Client: The target is a bacterial ABM domain-containing protein: MANITVLVSYRSLPDQIDLAKRDLTSLIATVQAIEADCGGITLLQDANDPTRFTLFENWPSQAVFLGPHMQQPHIQAFIQKAGAFLAGPPDISFWHPASRP

The starting nanobody, numbered sequentially rather than by an antibody scheme, is: EVQLVESGGGVVQPGGSLRLSCAASGFTISRYDMNWYRQAAGIERELIASIEPSGSTFYVDSVKGRFTISRDNSENTMYLQMNSLRAEDTGLYYCARLRSGPRKSAGNLFYWGQGTLVTVSS

Predicted complex (target, then binder):
């Protein structure tokens, strides 16, 4: 497991749920394919609100996520187009494991 | 209230050195990841260096080996020692700390200082 867990949560526009899921899935595949620092990303959809999506991401550090990752062209391109299917900016939070399962 | 104040910028020739300071108030600097960002004209701010509470550091490739991040916990101050400066290092330099709680987009993630200008020219 990487040293930091990042949760990135989006709400889709009500009529764009399928597009949001498709484009988030495509972004995740790109990140995992080309960013060696990525420790894995899981796309979650809220069981009670299909417009809500959360990416569960593993990265080596906050600095790697905030610096090199956020500066990637594919991340910048996604941000530019996201307003077409997402209702606003994501919530982003950073976590360390607090206990063992 | 969280506040960050940068100082130490100036005009320097290529190959020269500067030390930037970031005085923090409203929190204990050693308990947070602390960051230096820089912004060249017409470009978005980019992360260049970080120091964790443990003392572990991160540098982007363009400054690695030339810049050193450090802190003085007794003065609640972070530093950036910049050596072997190049023209492409010209820009505004900001210190930054992540905001507590949920954070919206990269532009709303941080407490920022006002910035200090570094100009590298002959």
């Amino acid at each position: 497991m990487a040293n930091i867990t990042v949760l990135v949560s989006y709400r889709s526009l009500p009529d764009q749920i399928d597009l949001a899921k498709r484009d988030l899935t495509s972004l995740i595949a790109t990140v995992q394919a080309i960013e060696a620092d990525c420790g894995g990303i899981t796309l979650l959809q809220d069981a009670n609100d299909p417009t809500r999506f959360t990416l569960f991401e593993n990265w080596p550090s906050q600095a790697v996520f905030l610096g090199p990752h956020m500066q990637q062209p594919h991340i910048q391109a996604f941000i530019q187009k996201a307003g077409a299917f997402l209702a606003g900016p994501p919530d982003i939070s950073f976590w360390h494991p607090a206990s063992r399962p | 209230e969280v506040q960050l104040v940068e100082s130490g910028g100036g005009v320097v020739q290529p190959g020269g050195s500067l030390r930037l300071s970031c005085a923090a108030s409203g929190f204990t600097i050693s308990r947070y990841d602390m960051n230096w960002y820089r912004q060249a004209a017409g470009i978005e701010r980019e992360l260049i260096a970080s120091i964790e509470p443990s003392g572990s550091t991160f540098y982007v490739d363009s400054v690695k080996g030339r810049f050193t991040i450090s802190r003085d916990n007794s003065e609640n101050t972070m530093y950036l020692q910049m050596n072997s400066l190049r023209a492409e290092d010209t820009g505004l330099y900001y210190c930054a700390r992540l905001r507590s709680g949920p954070r919206k987009s990269a532009g709303n993630l941080f407490y920022w200082g006002q910035g200090t200008l570094v100009t590298v020219s002959s």

Consultant: All the structures and changes in binding discussed here are computed predictions, unconfirmed by measurement.

Client: What impact does D33S, in the binder's CDR1, have on binding strength?

Consultant: Predicted binding strength is essentially unaffected. D33 has no consistent partner on the target, and although the pose shifts, the smaller, uncharged serine only grazes target Q62. We keep the starting design.

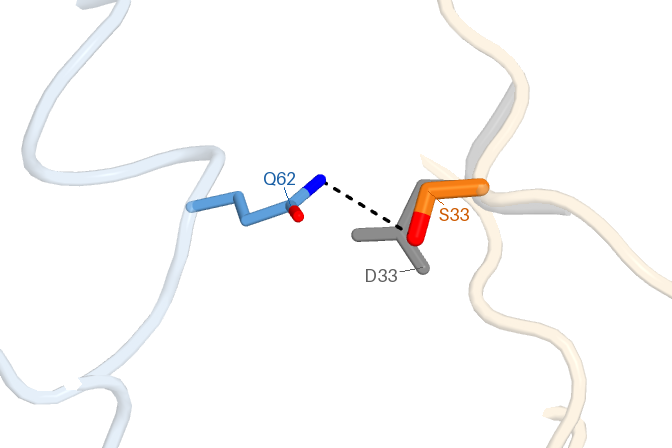
D33S beside target Q62, with the old side chain gray, the new one orange and the target blue. Dashes in these pictures mark polar contacts in a single prediction; the text follows the consensus of the predictions, so the two can differ.

Client: Does F110Y, in CDR3, improve binding, or is it a liability?

Consultant: It's a predicted liability. F110 makes no stable contact here, yet with tyrosine the binder cannot be placed reliably on the target. The added hydroxyl may be hard to accommodate, but no contact shows why. F110 stays.

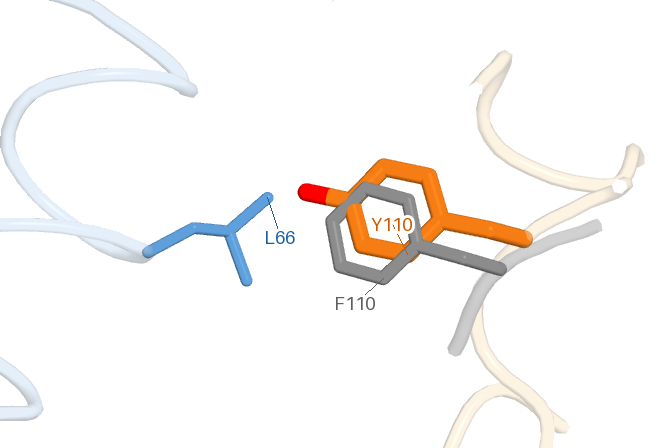
F110Y, shown with target L66.

Client: If we make A106M in CDR3, do we lose affinity?

Consultant: No, we are predicted to gain it. Alanine has no lasting contact, whereas methionine, in a shifted pose, rests against target M70, P90 and I92, and its backbone hydrogen-bonds to that of P90. The longer, flexible side chain probably reaches a nonpolar patch that alanine cannot. This candidate becomes the best design so far.

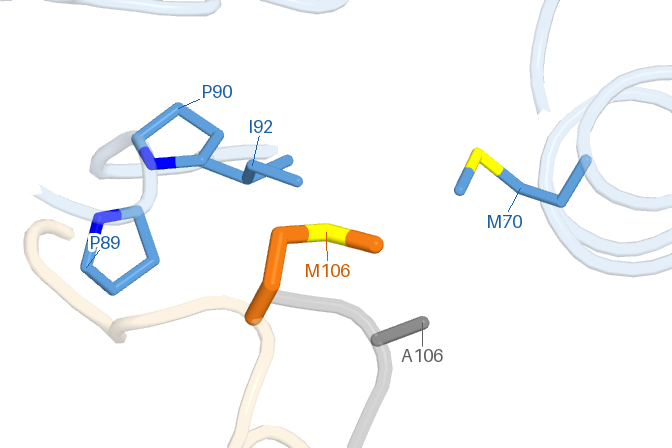
A106M with target M70, P89, P90 and I92.

Client: Is adding P102N, also in CDR3, a gain or a loss?

Consultant: Seemingly neither; the prediction is a wash. Proline lies against target W95, and asparagine gives that up without finding another partner, which suggests the contact contributes little. The replacement is not kept.

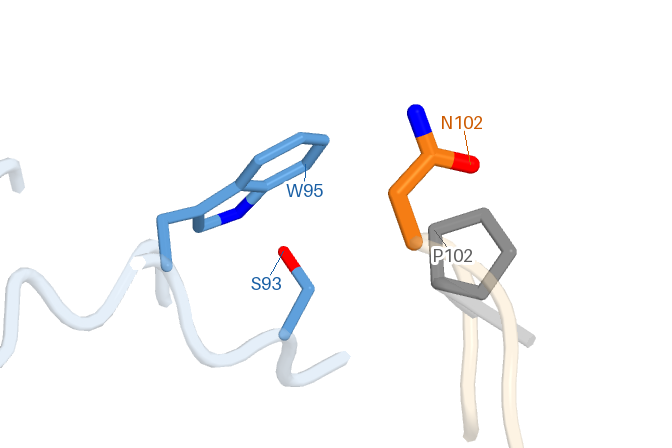
P102N near target S93 and W95.

Client: What does R103G, next along the loop, do to binding strength?

Consultant: Computed binding strength is about the same. Arginine and glycine both merely brush target D91, so the positive charge appears to do little. Binder L98 also loses its contact with target L66, at no evident net cost. R103 stays.

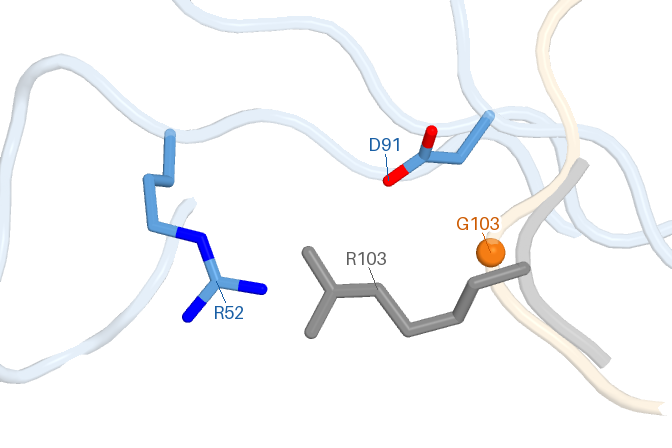
R103G with target R52 and D91.

Client: Does P102A+G107D, both in CDR3, help or hurt?

Consultant: It is predicted to improve binding. Binder position 102 trades target W95 for D91, while 107 has no regular contact as either glycine or aspartate. Elsewhere, binder R103 gains a backbone-to-backbone hydrogen bond with target I92, binder K104 meets target D91, and binder L98 meets target Q62, though binder M106 leaves target M70.

The loop seems to settle along the target's strand, but neither replacement can be credited alone. Both join A106M in the best design so far.

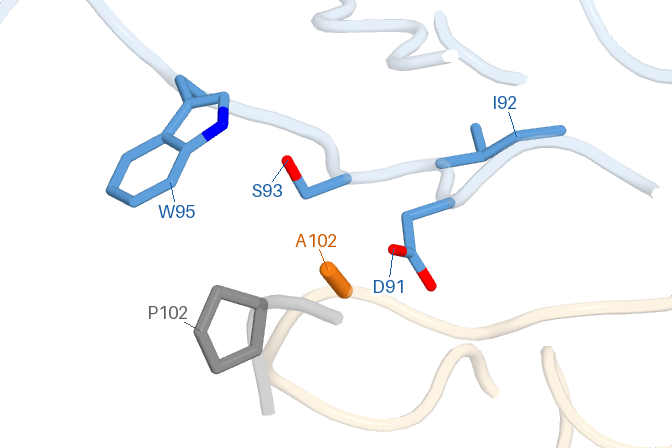
P102A with target D91, I92, S93 and W95.

Client: If we make D33N+S50W, in CDR1 and CDR2, do we lose affinity?

Consultant: Yes, predicted affinity falls sharply. In the best design so far, D33 now sits against target Q62 and hydrogen-bonds to it; asparagine hardly reaches it. S50 only skims target A63, while tryptophan presses on the target's helix at Q62, A63 and L66. Meanwhile, binder L98 loses target Q62 and binder F110 loses target L66.

The bulky ring may displace useful contacts, though the lost hydrogen bond could matter too. Neither replacement is kept.

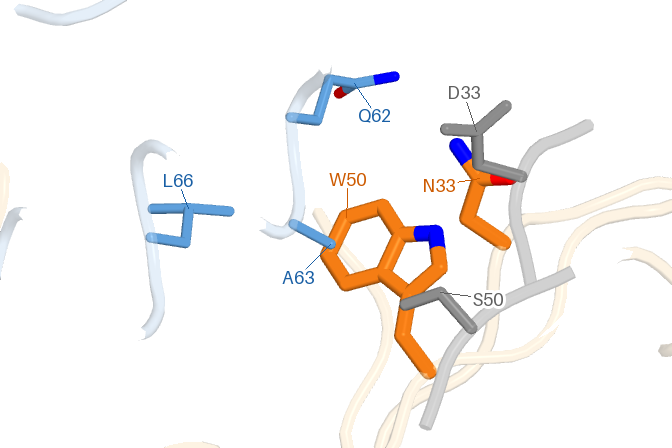
D33N+S50W with target Q62, A63 and L66.

Client: In your view, is K104T in CDR3 a gain or a loss?

Consultant: Neither, going by the prediction. Lysine lies along target P89 and D91, hydrogen-bonding to the P89 backbone and forming a salt bridge with D91. Threonine retains only the packing against D91. Those polar bonds may add little because water competes for them. K104 stays.

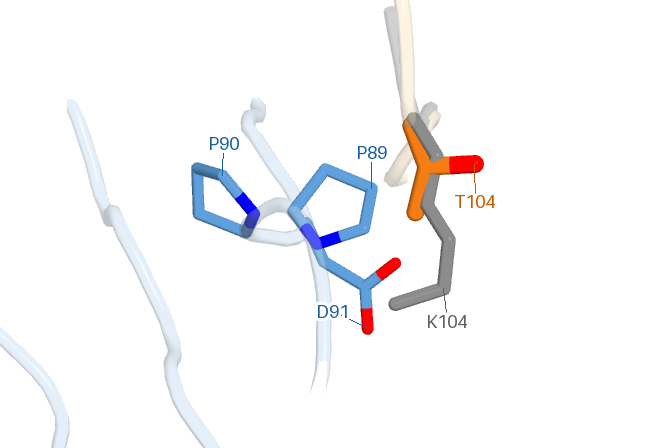
K104T with target P89, P90 and D91.

Client: How does R103W affect binding strength?

Consultant: Modelled binding strength decreases greatly. Both residues make the same backbone hydrogen bond with target I92, so the contacts don't explain the drop. Since glycine is tolerated in an earlier candidate, the trouble may be fitting a large, rigid ring into the loop. We keep arginine.

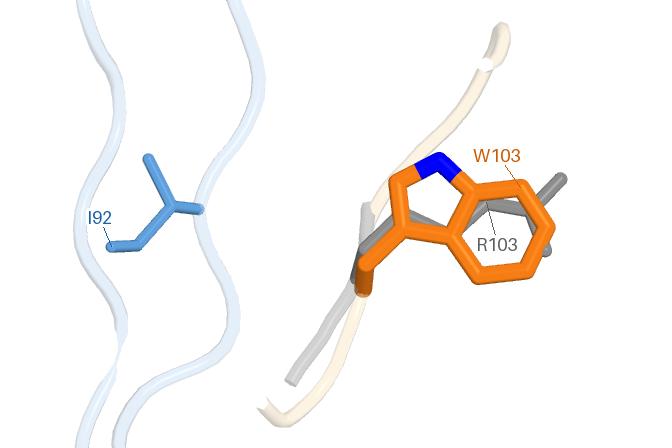
R103W beside target I92.

Client: Is the CDR3 pair L98Y+K104F an improvement or a liability?

Consultant: It's predicted to be a severe liability. L98 nestles among target Q62, L66 and F94, and K104 engages target P89 and D91. With both aromatics in place, no dependable binding arrangement emerges. Crowding is plausible, but either replacement could be responsible, and both are dropped.

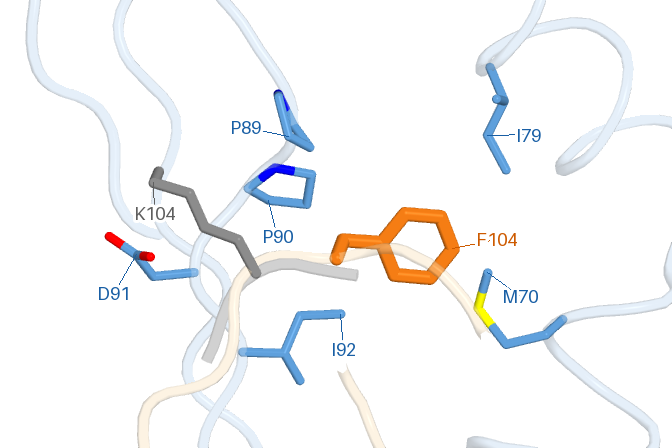
K104F with target M70, I79, P89, P90, D91 and I92.

Client: Does L109G, in CDR3, cost us affinity?

Consultant: Yes, affinity is expected to fall. Leucine leans on target I92, and glycine has no side chain to take its place. Binder L98 also loses target Q62. Removing nonpolar contact and loosening the loop are both likely costs, so L109 stays.

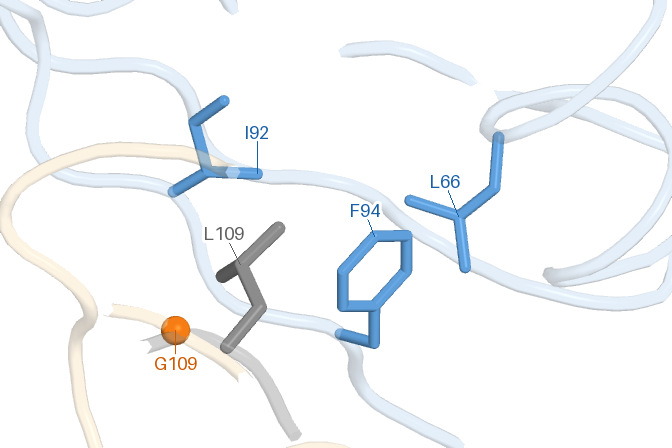
L109G with target L66, I92 and F94.

Client: Would you call E52Q, in CDR2, a gain or a loss?

Consultant: Seemingly a wash, as modelled. Glutamate and glutamine each make only glancing contact with target A2 and S61, so the charge appears unimportant there. The best design so far is unchanged.

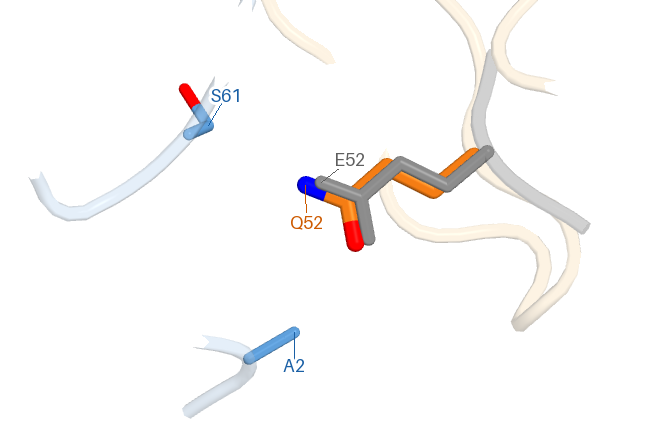
E52Q near target A2 and S61.

Client: What is the impact of F110M on binding strength?

Consultant: Predicted binding strength increases. By this stage F110 rests on target L66, and methionine does the same, so no new partner explains the gain. A flexible nonpolar chain may fit that leucine better than a rigid ring, which would also be consistent with tyrosine's poor showing. F110M is carried forward.

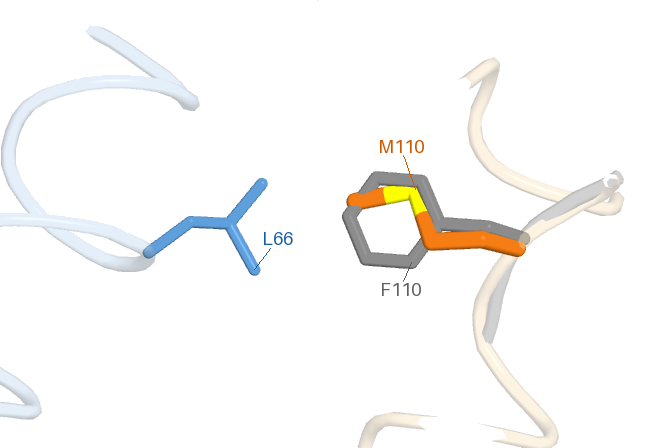
F110M beside target L66.

Client: Does G101T, in CDR3, improve binding or work against it?

Consultant: It's a major liability in the prediction. Glycine lightly touches target I92 and S93, while threonine holds no contact. Binder A102 and K104 come away from target D91, and binder R103 loses its backbone bond to target I92. New contacts, from binder L47 to target L66 and binder M106 to target I92, don't compensate.

Glycine probably permits a backbone shape or close approach that branched threonine cannot match. G101 stays.

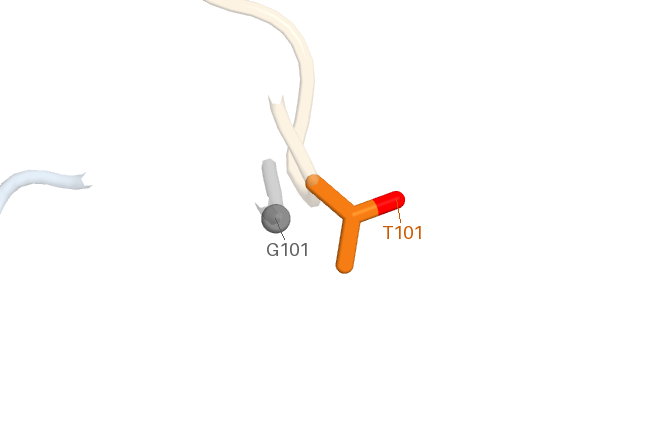
G101T, with no target residue near enough to be drawn.

Client: If we make L109F, do we lose affinity?

Consultant: Yes, computed affinity falls steeply. Leucine now touches target I92 and F94, whereas phenylalanine touches target L66 and I92. Binder M110 loses target L66, and binder A102 and K104 no longer pack against target D91. The ring may intrude on its neighbor's space. With glycine also unfavorable, leucine looks well sized for this spot, and it stays.

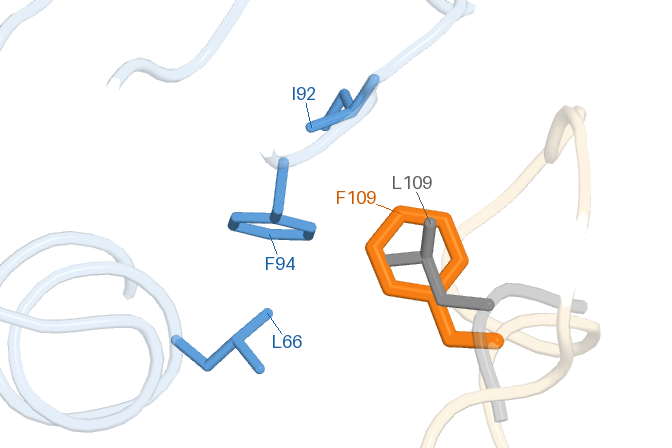
L109F with target L66, I92 and F94.

Client: Is the L98I+G101Y candidate a gain or a loss?

Consultant: Seemingly a loss, on the prediction. Isoleucine keeps leucine's partners, target Q62, L66 and F94. Tyrosine loses glycine's faint contact with target I92 and S93. Binder L47 gains target L66, but binder A102 and K104 again slip off target D91, and the backbone bond between binder R103 and target I92 disappears.

The resemblance to G101T points toward the loss of glycine, although L98I is not assessed alone. Neither is kept.

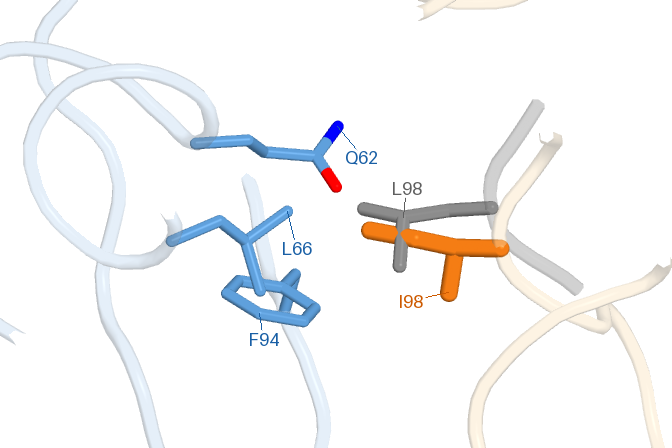
L98I with target Q62, L66 and F94.

Client: Which design is best overall?

Consultant: The one carrying P102A+A106M+G107D+F110M. Its predicted binding is far better than the starting design's, with moderate confidence in the modelled interface. Its sequence is: EVQLVESGGGVVQPGGSLRLSCAASGFTISRYDMNWYRQAAGIERELIASIEPSGSTFYVDSVKGRFTISRDNSENTMYLQMNSLRAEDTGLYYCARLRSGARKSMDNLMYWGQGTLVTVSS

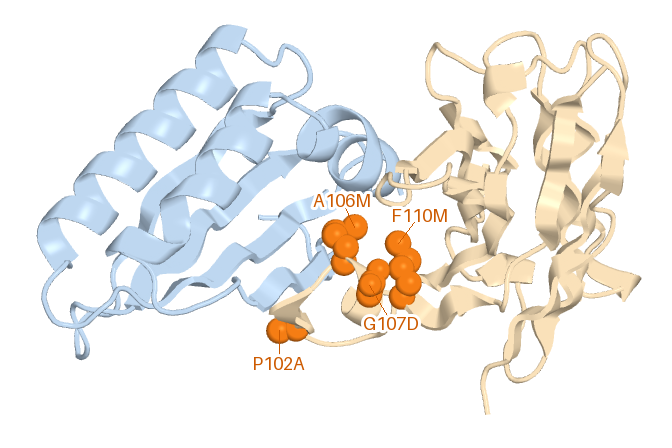
The whole final complex, with the target pale blue, the binder pale orange and the side chains of P102A+A106M+G107D+F110M as orange spheres.

Client: What does this target want from a binder?

Consultant: The predictions favor nonpolar, nonaromatic CDR3 side chains over the patch formed by target L66, I92 and F94. Binder L98 spans target Q62, L66 and F94, and binder L109 covers target I92 and F94. Binder M106 and M110, each favored as a single replacement, both end up on target L66.

They also favor a loop that follows the target's strand, with glycine at binder 101, binder A102 and K104 against target D91, and the backbone of binder R103 bonded to target I92. Positive charge seems dispensable at either 103 or 104, and binder D107 has no established role of its own.

Along the target's helical surface, binder D33 meets Q62, binder framework residue L47 meets A63 and G67, and binder F58 meets A63, V64 and P68. Those last two binder positions are never varied, so their preferences are unknown.

The predictions argue against replacing binder G101, stripping or enlarging L109, and placing tryptophan at 103 or tyrosine at 110. Aromatics at binder 50, 98 and 104 are suspect too, though seen only in paired replacements. Added bulk appears to be favored when it reaches nonpolar surface without pulling CDR3 off the target's strand.